# A minibinder against a Robiginitalea DUF4920 protein

The surface covered by this binder combined loops bearing aromatic side chains, neighbouring strands, and a helical stretch with both acidic and nonpolar residues. It belonged to our target, a DUF4920 domain-containing protein from Robiginitalea.

Target sequence: MYCALLLVLLVPGSAFTQSGADFLAVGAPIAEARAIGADDAPEAARLFDGLQARDSVRSVFRARVVDVCQAKGCWMRLALPEGEPVMVRFKDYGFFVPKDIAGQEVVVSGVAFISEVSEEERRHLAADAGKPEEEIRLIRGVSREPGFEAEGVRIYH

Starting minibinder, 65 residues: QPKYTAFEAMERLEKEGKLPERGRKLLEEFKKDASYEKDPTAVLDRLMRAKDFDLFDLVMDYMYQ

Backbone model:
Amino acid sequence: MYCALLLVLLVPGSAFTQSGADFLAVGAPIAEARAIGADDAPEAARLFDGLQARDSVRSVFRARVVDVCQAKGCWMRLALPEGEPVMVRFKDYGFFVPKDIAGQEVVVSGVAFISEVSEEERRHLAADAGKPEEEIRLIRGVSREPGFEAEGVRIYH
Amino acid sequence: QPKYTAFEAMERLEKEGKLPERGRKLLEEFKKDASYEKDPTAVLDRLMRAKDFDLFDLVMDYMYQ
């Protein structure tokens, strides 16, 4: 008989009620892999450096949360040692993070990428967001923005 | 599960007079391209790229009411 399986129970789809550190998990389980830490500046720089606009890389990334969507927790920004925070979106907007996790450490698993946004599209998106014409006229050149599409997240205290 | 898609939420917000003018202009654009109604993430992706988090949050709140 399968008593050992009953004993372990026995959390469906998961062993993630237990770990070496307390965390809350959302989205897909994160496979055991070494995370790239934002506090390891050379390694964090290598994650985003050299990517082309159409390229991406799968990664497990650890960083501190800067801020979170206050509606449903449907996006967040993660600190880098230098430069703009990484904008994290969740795959298909299919899961949320708690709204009150700014300042906490997270691990995200998914796809790191760089968006190149043309001057024309930057102006179009600024108009979509309701920016005034004088601000739009100052938009010049292409931008490169780091992003991450998370399939799973672990949130540490 | 959301009660509405983002596209449906924008249409309903417009009918209720709760969609700001920039959102009304976006909705007119979205109606001209069927992919915004058919692809459940397209509207939200557009708002995220625009960094219009106020409109994004308004639409998201309506989707889950």
């Amino acid at each position: 008989m399968y008593c050992a399986l009953l004993l372990v129970l026995l959390v469906p789809g998961s062993a993630f009620t237990q770990s070496g550190a307390d965390f809350l998990a959302v989205g897909a389980p994160i496979a055991e892999a070494r995370a790239i830490g934002a506090d390891d500046a050379p390694e964090a720089a290598r994650l985003f450096d050299g990517l082309q606009a159409r390229d991406s890389v799968r990664s497990v990334f650890r960083a501190r949360v800067v801020d979170v969507c206050q509606a449903k927790g449907c996006w967040m920004r993660l600190a880098l040692p230098e430069g703009e925070p990484v904008m994290v979106r969740f795959k298909d907007y299919g899961f949320f993070v708690p709204k009150d996790i700014a300042g906490q450490e997270v691990v995200v698993s998914g796809v790191a990428f760089i968006s190149e946004v043309s001057e024309e599209e930057r102006r179009h998106l600024a108009a979509d967001a309701g920016k005034p014409e004088e601000e739009i006229r100052l938009i010049r050149g292409v931008s490169r923005e780091p992003g991450f599409e998370a399939e799973g997240v672990r949130i540490y205290h | 599960q959301p009660k509405y898609t983002a596209f449906e939420a924008m249409e309903r917000l417009e009918k209720e007079g709760k969609l700001p003018e920039r959102g009304r202009k976006l909705l007119e654009e979205f109606k001209k391209d069927a992919s915004y109604e058919k692809d459940p993430t397209a509207v939200l992706d557009r708002l995220m790229r625009a960094k219009d988090f106020d409109l994004f949050d308004l639409v998201m709140d309506y989707m889950y009411q």

The binder's fourth and fifth helices lay against target Trp75, Tyr93 and Phe96, while its second and fourth helices met the target helix around Asp128. Every structure and binding effect here was computed by a predictive model, and none was measured.

In each trial, a script made substitutions in the best design so far, the incumbent, which was replaced only when a variant ranked higher. Substitutions always refer to the binder.

## Trial 1: p.Asp45Leu and p.Asp52Glu

The pair p.Asp45Leu and p.Asp52Glu ranked far lower than the starting design. Binder Asp45, in helix 4, had hydrogen-bonded to target Tyr93, while Asp52, in the following loop, rested against target Ala129. Leucine cannot make that side-chain hydrogen bond, a plausible cost. However, the variant could not be placed reliably, and neither substitution was tested alone.

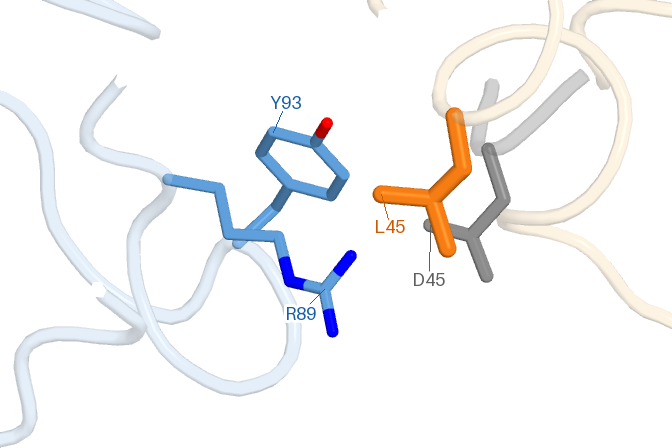
Here is p.Asp45Leu near target Arg89 and Tyr93, with the old side chain gray, the new one orange and target residues blue. Dashes in these pictures mark polar contacts in a single prediction; a bond that most other predictions lack is treated as absent in the text.

## Trial 2: p.Asp61Glu

On its own, p.Asp61Glu was predicted to be neutral. The aspartate, in helix 5, had only grazed target Ala71 and Lys72, and the longer glutamate found no lasting partner. Extra reach with the same charge apparently offered nothing, and the starting design stayed.

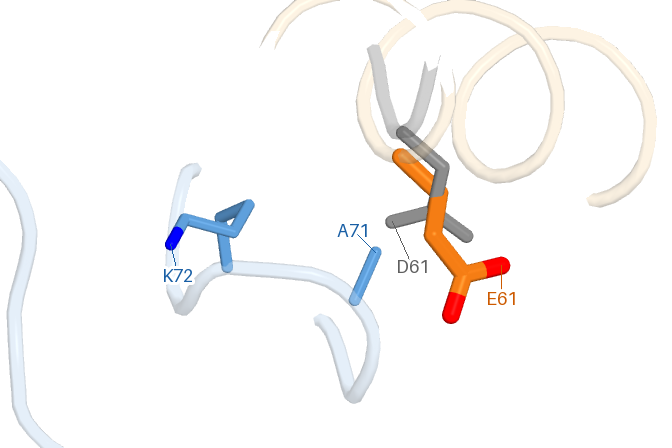
The substitution p.Asp61Glu is shown beside target Ala71 and Lys72.

## Trial 3: p.Met48Leu and p.Lys51Gly

With p.Met48Leu and p.Lys51Gly, the design ranked about level with the incumbent. Binder Met48 had touched target Trp75 and Met87; leucine touched Trp75 and Tyr93. Glycine removed the loop's salt bridge to target Glu145, while binder Arg46 gained one to target Glu121 and lost its hydrogen bond to His124. Gains and losses may have cancelled, and neither substitution was kept.

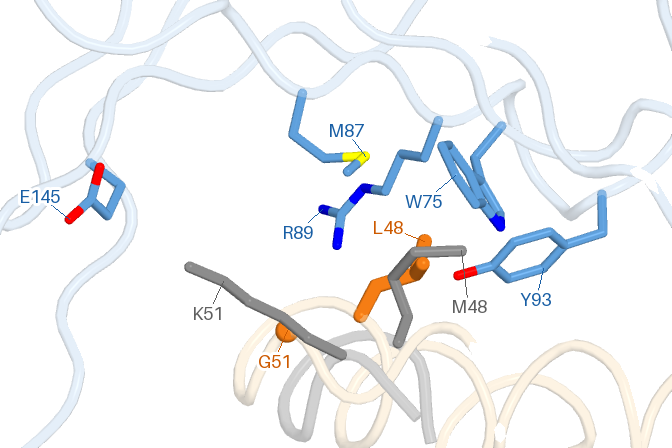
Target Trp75, Met87, Tyr93 and Glu145 appear with p.Met48Leu and p.Lys51Gly.

## Trial 4: p.Leu44Ala and p.Arg49Glu

Combining p.Leu44Ala with p.Arg49Glu made no appreciable difference in silico. Alanine still reached target Tyr93, as leucine had. The charge reversal at binder position 49 removed a salt bridge to target Glu121 and left only a glancing contact with Leu125. That bridge seemed dispensable, although a new hydrogen bond from binder Tyr64 to the backbone of target Tyr93 may have compensated.

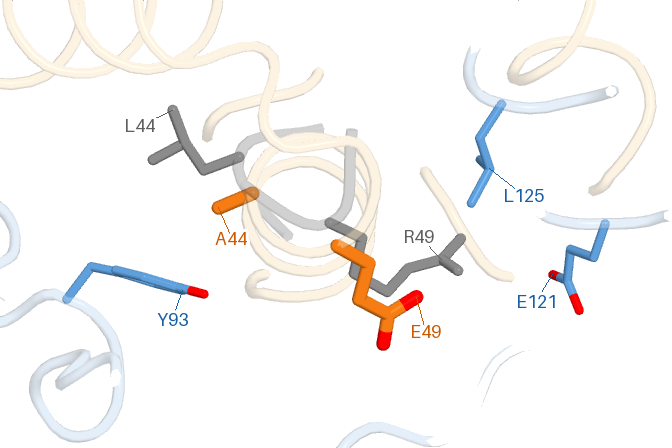
This view shows p.Arg49Glu and p.Leu44Ala with target Tyr93, Glu121 and Leu125.

## Trial 5: p.Leu26Met and p.Phe53Tyr

Together, p.Leu26Met and p.Phe53Tyr outperformed the incumbent in silico, and both were carried forward. Binder Leu26, in helix 2, had leaned on target Asp128, whereas methionine held no persistent contact. In helix 5, tyrosine preserved phenylalanine's packing against target Trp75 and Met87 while adding a hydroxyl. Elsewhere, binder Asp45 gained a backbone hydrogen bond with target Tyr93. The binder may have seated better, but neither substitution could be credited individually.

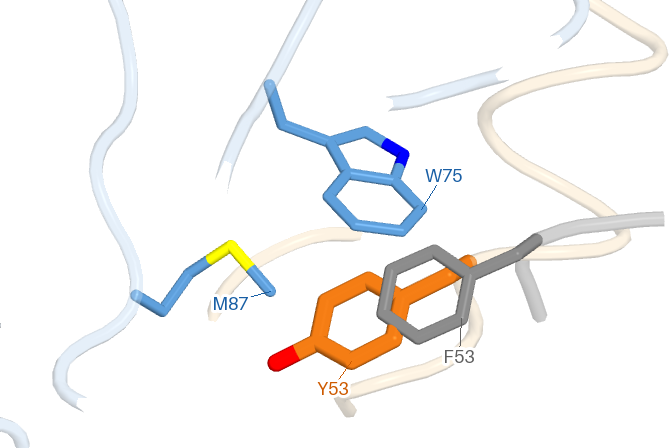
The substitution p.Phe53Tyr is drawn with target Trp75 and Met87.

## Trial 6: p.Tyr64Val

The substitution p.Tyr64Val was predicted to be strongly deleterious. Binder Tyr64, near the end of helix 5, had lain against target Phe96, and with valine no dependable binding arrangement emerged. A short, branched side chain probably could not replace the reach and broad face of the ring.

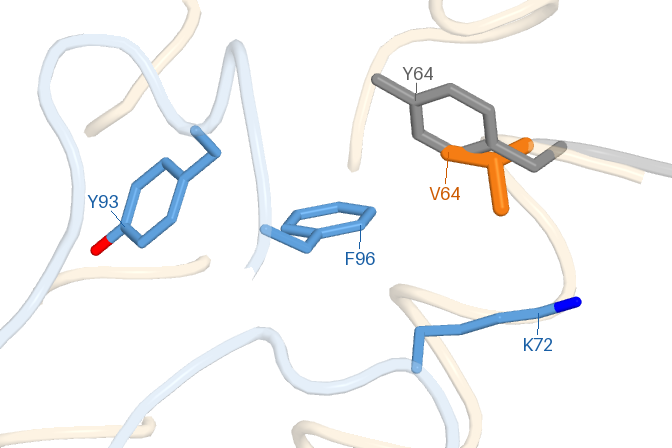
Target Lys72, Tyr93 and Phe96 accompany p.Tyr64Val.

## Trial 7: p.Asp61Leu

Introducing p.Asp61Leu gave a better predicted binder, which became the incumbent. The aspartate had by now settled against target Ala71. Leucine contacted both Ala71 and Lys72, and binder Tyr64 also reached that lysine. A nearby lysine might tempt us to supply an acid, yet glutamate had brought no gain. Much of a lysine side chain is hydrocarbon, which probably made this patch a good match for leucine.

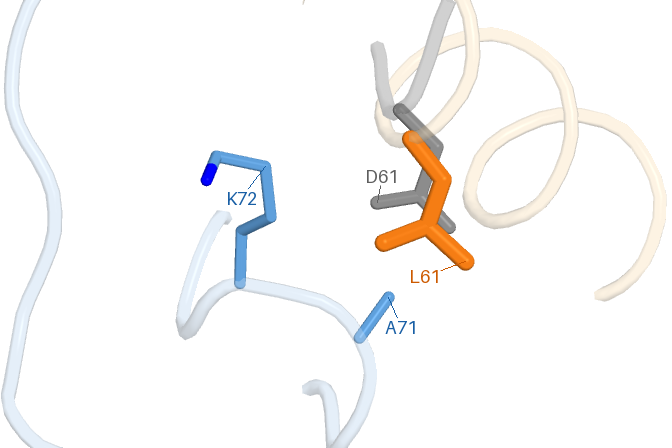
Here p.Asp61Leu appears beside target Ala71 and Lys72.

## Trial 8: p.Arg49Lys and p.Tyr64Arg

The variant carrying p.Arg49Lys and p.Tyr64Arg was far inferior by the score. Binder Lys49 preserved the salt bridge to target Glu121 and added packing against Val117. Binder Arg64 still touched target Phe96, but brought a positive charge close to Lys72, where tyrosine had simply packed. Repulsion and loss of the ring seemed the likelier causes, given the valine result, though the pairing left that unproven.

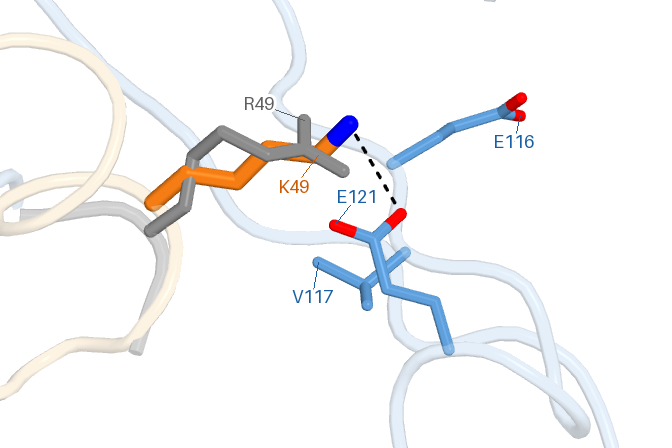
The substitution p.Arg49Lys is shown with target Glu116, Val117 and Glu121.

## Trial 9: p.Thr41Tyr and p.Leu44Tyr

With p.Thr41Tyr and p.Leu44Tyr, the design underperformed severely in silico. Binder Thr41 had contacted target Asp92 and Tyr93, and binder Leu44 had shared Tyr93. Two bulky rings a helical turn apart may have crowded this target loop, but the modelled placement was too uncertain to show it.

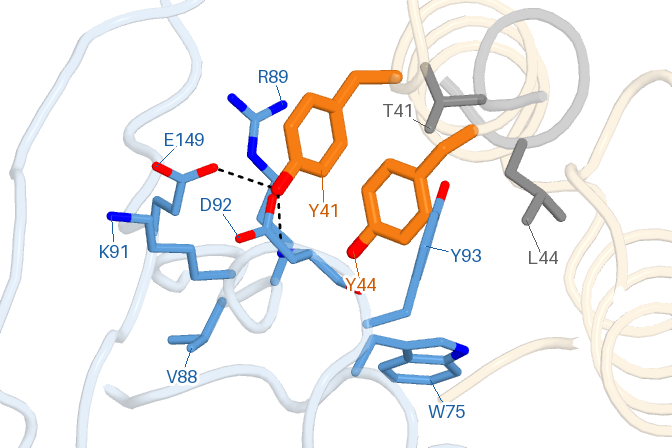
Both p.Thr41Tyr and p.Leu44Tyr appear among target residues including Arg89, Asp92 and Tyr93.

## Trial 10: p.Arg22Ala and p.Asp45Phe

Pairing p.Arg22Ala with p.Asp45Phe produced a much poorer predicted binder. Binder Arg22 had touched target Ala129, and binder Asp45 had hydrogen-bonded to target Tyr93. The variant yielded no trustworthy contacts. As in trial 1, a nonpolar residue had replaced Asp45, suggesting that its polar interaction mattered, although both trials included another substitution.

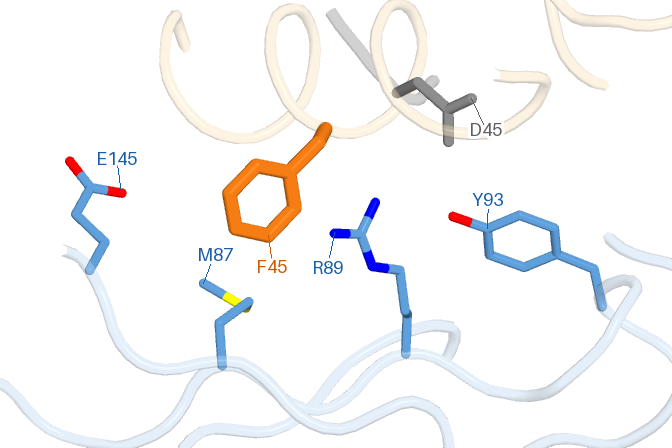
Target Met87, Arg89, Tyr93 and Glu145 are drawn around p.Asp45Phe.

## Trial 11: p.Arg22Met

Taken alone, p.Arg22Met ranked lower than the incumbent. Methionine lay against target His124 instead of Ala129. Meanwhile, binder Arg46 lost its hydrogen bond to target His124 and its salt bridge to Asp128, and binder Asp52 came near that same acid. The substitution apparently shifted how the binder met the target helix, disturbing contacts beyond its own.

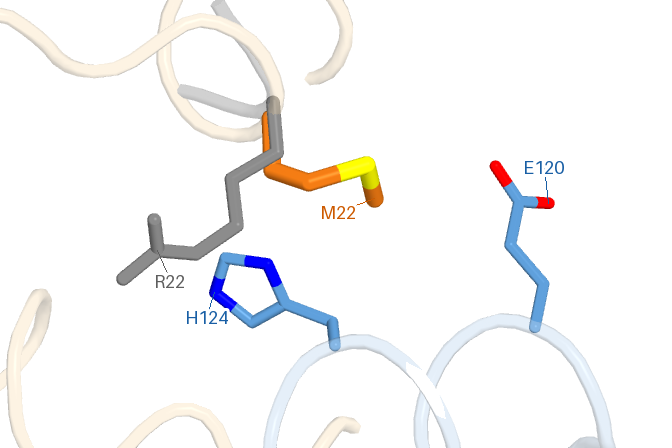
With the old binder laid onto the new pose, p.Arg22Met is shown near target Glu120 and His124.

## Trial 12: p.Arg46Glu and p.Phe56Leu

The combination of p.Arg46Glu and p.Phe56Leu was predicted to be highly deleterious. Glutamate lost arginine's links to target His124 and Asp128, understandably for an acid facing an acidic patch. Binder Phe56 had nestled against target Cys74, Trp75 and Tyr93, whereas leucine only brushed the first two. Binder Met48 also lost target Trp75. Either substitution could have been costly.

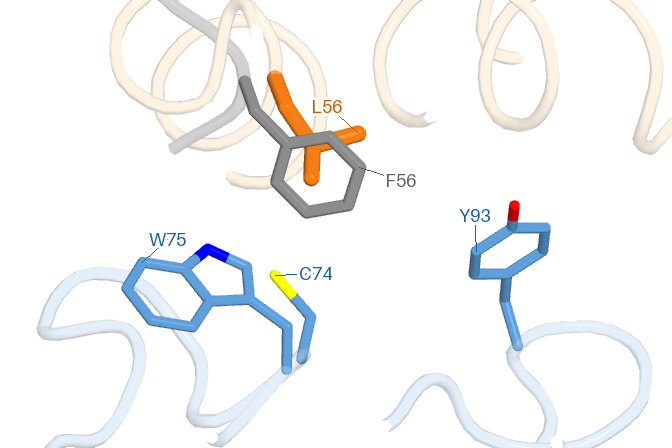
This close-up shows p.Phe56Leu with target Cys74, Trp75 and Tyr93.

## Trial 13: p.Phe56Thr

By itself, p.Phe56Thr ranked far below the incumbent. Phenylalanine's packing against target Cys74, Trp75 and Tyr93 gave way to a complex that could not be modelled with confidence. This trial isolated binder position 56, and suggested that small, polar threonine could not fill the space between the target's aromatic side chains.

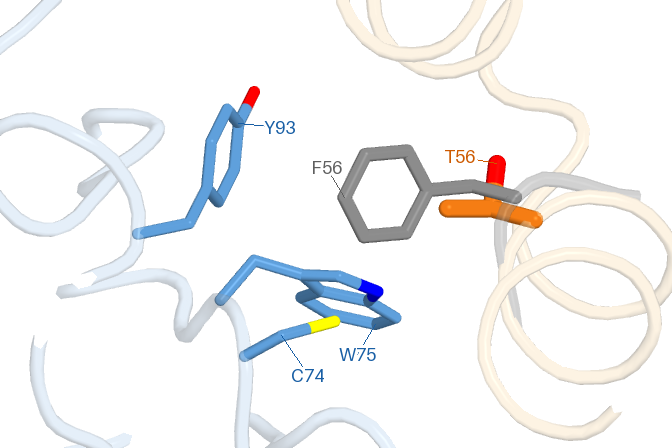
Target Cys74, Trp75 and Tyr93 are shown with p.Phe56Thr.

## Trial 14: p.Leu44Phe and p.Met48Ala

The design with p.Leu44Phe and p.Met48Ala was greatly inferior by the score. In the incumbent, Leu44 touched target Tyr93, and Met48 spanned target Trp75, Met87 and Tyr93; the variant's position was unresolved. Earlier pairs had tolerated alanine at 44 and leucine at 48, so excess bulk at the first site, a cavity at the second, or both were plausible explanations.

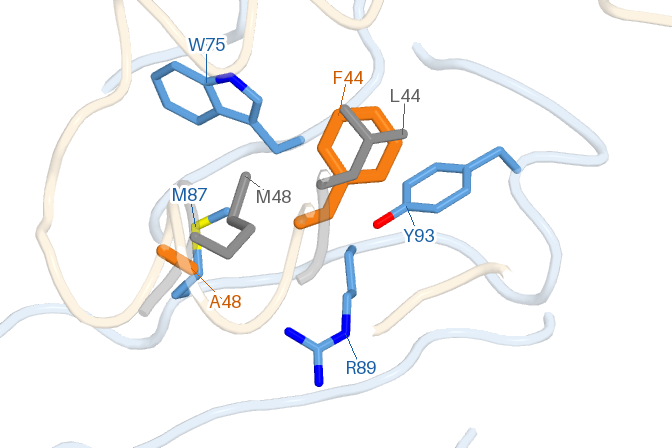
Here p.Met48Ala and p.Leu44Phe appear with target Trp75, Met87, Arg89 and Tyr93.

## Trial 15: p.Met26Arg and p.Phe56Leu

Making p.Met26Arg alongside p.Phe56Leu gave a far poorer predicted binder. In this incumbent, Met26 rested against target Asp128, and Phe56 against target Cys74, Trp75 and Tyr93. No reliable arrangement remained to inspect. Losing the ring again was a reasonable suspect, though the arginine may have contributed.

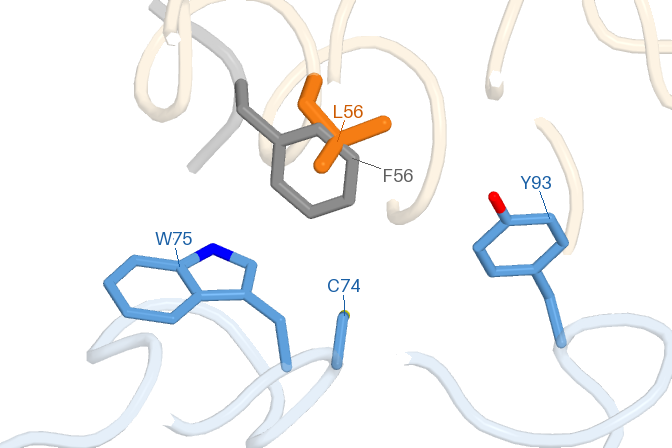
The substitution p.Phe56Leu is drawn beside target Cys74, Trp75 and Tyr93.

## Trial 16: p.Leu44Asp and p.Phe56Val

The pair p.Leu44Asp and p.Phe56Val underperformed by a wide margin in silico. Both original side chains had offered nonpolar surface to target Tyr93. One became charged and the other smaller, which probably undermined packing around that ring, although the new contacts could not be established.

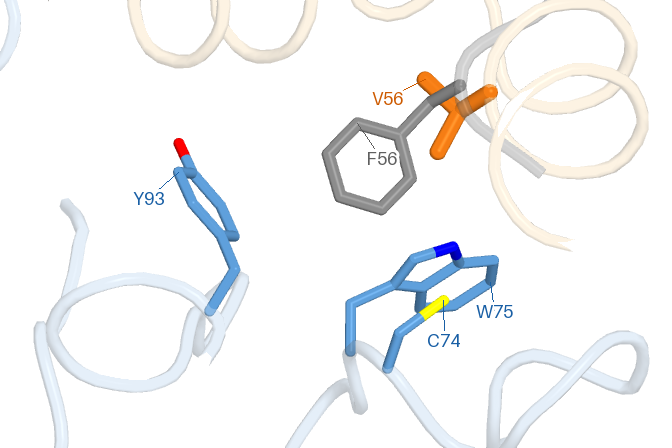
With the variant laid onto the earlier design's pose, p.Phe56Val appears near target Cys74, Trp75 and Tyr93.

## Trial 17: p.Met48Thr and p.Ala50Phe

After p.Met48Thr and p.Ala50Phe, the design ranked much lower. Binder Met48 had reached target Trp75, Met87 and Tyr93, while binder Ala50 sat against target Leu125. Threonine may have been too short, or phenylalanine too large for alanine's space. Without a credible modelled complex, those possibilities remained open.

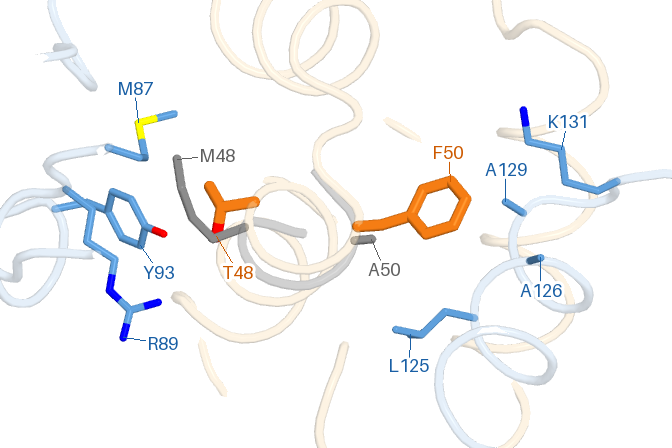
Target residues including Met87, Tyr93, Leu125 and Ala129 accompany p.Met48Thr and p.Ala50Phe.

## Trial 18: p.Arg46Tyr and p.Met60Ile

Jointly, p.Arg46Tyr and p.Met60Ile were predicted to be beneficial, and both were kept. Tyrosine traded arginine's hydrogen bond to target His124 and salt bridge to Asp128 for packing against Leu125 and Asp128, plus a hydrogen bond to the latter. Isoleucine retained methionine's contacts with target Lys72, Cys74 and Phe96.

Binder Lys25 now reached target Ala129 and Gly130, and the backbones of binder Met26 and target Asp128 formed a hydrogen bond, though binder Met48 lost target Met87. A ring with a polar tip may have suited this partly nonpolar, partly acidic helix, but neither substitution was isolated.

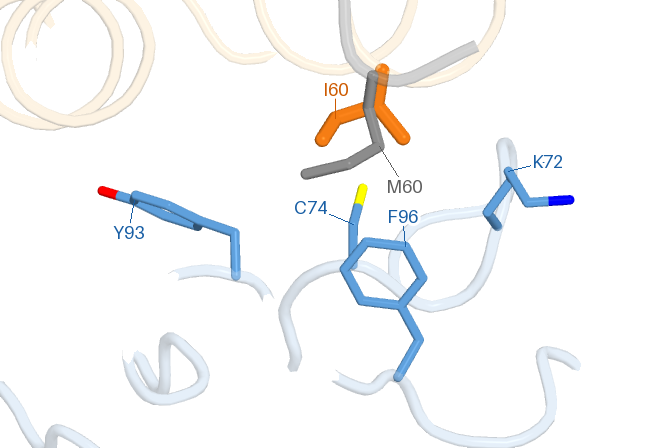
This view shows p.Met60Ile with target Lys72, Cys74, Tyr93 and Phe96.

## The resulting design and the target's preferences

The best design overall came from trial 18 and ranked far higher than the start, with a confidently predicted interface. It carried p.Leu26Met, p.Arg46Tyr, p.Phe53Tyr, p.Met60Ile and p.Asp61Leu.

Final sequence: QPKYTAFEAMERLEKEGKLPERGRKMLEEFKKDASYEKDPTAVLDYLMRAKDYDLFDLVILYMYQ

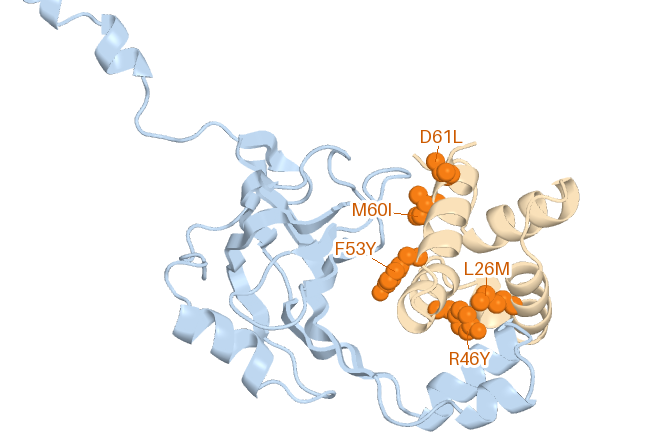
The whole final complex is shown with the target pale blue, the binder pale orange and side chains that differ from the start as orange spheres.

So what did this target want? Along binder helix 5, the predictions favored aromatic and nonpolar packing. The clearest cases were Phe56, against target Cys74, Trp75 and Tyr93, and Tyr64, against target Lys72 and Phe96. Binder Tyr53 and Ile60 completed that face. Leucine was preferred to an acid at position 61, although it was not among the final model's contacts.

Along helix 4, the evidence came from paired substitutions and was less direct. The predictions favored Asp45 hydrogen-bonding to target Tyr93, methionine or leucine at 48 against target Trp75, and tyrosine at 46 against target Leu125 and Asp128. In helix 2, they favored keeping Arg22 beside target Ala129.

The changes to avoid, by these predictions, were chiefly the loss of the rings at binder positions 56 and 64. More tentatively, they included nonpolar replacements for Asp45, short side chains at 48, and bulky rings at 41, 44 or 50.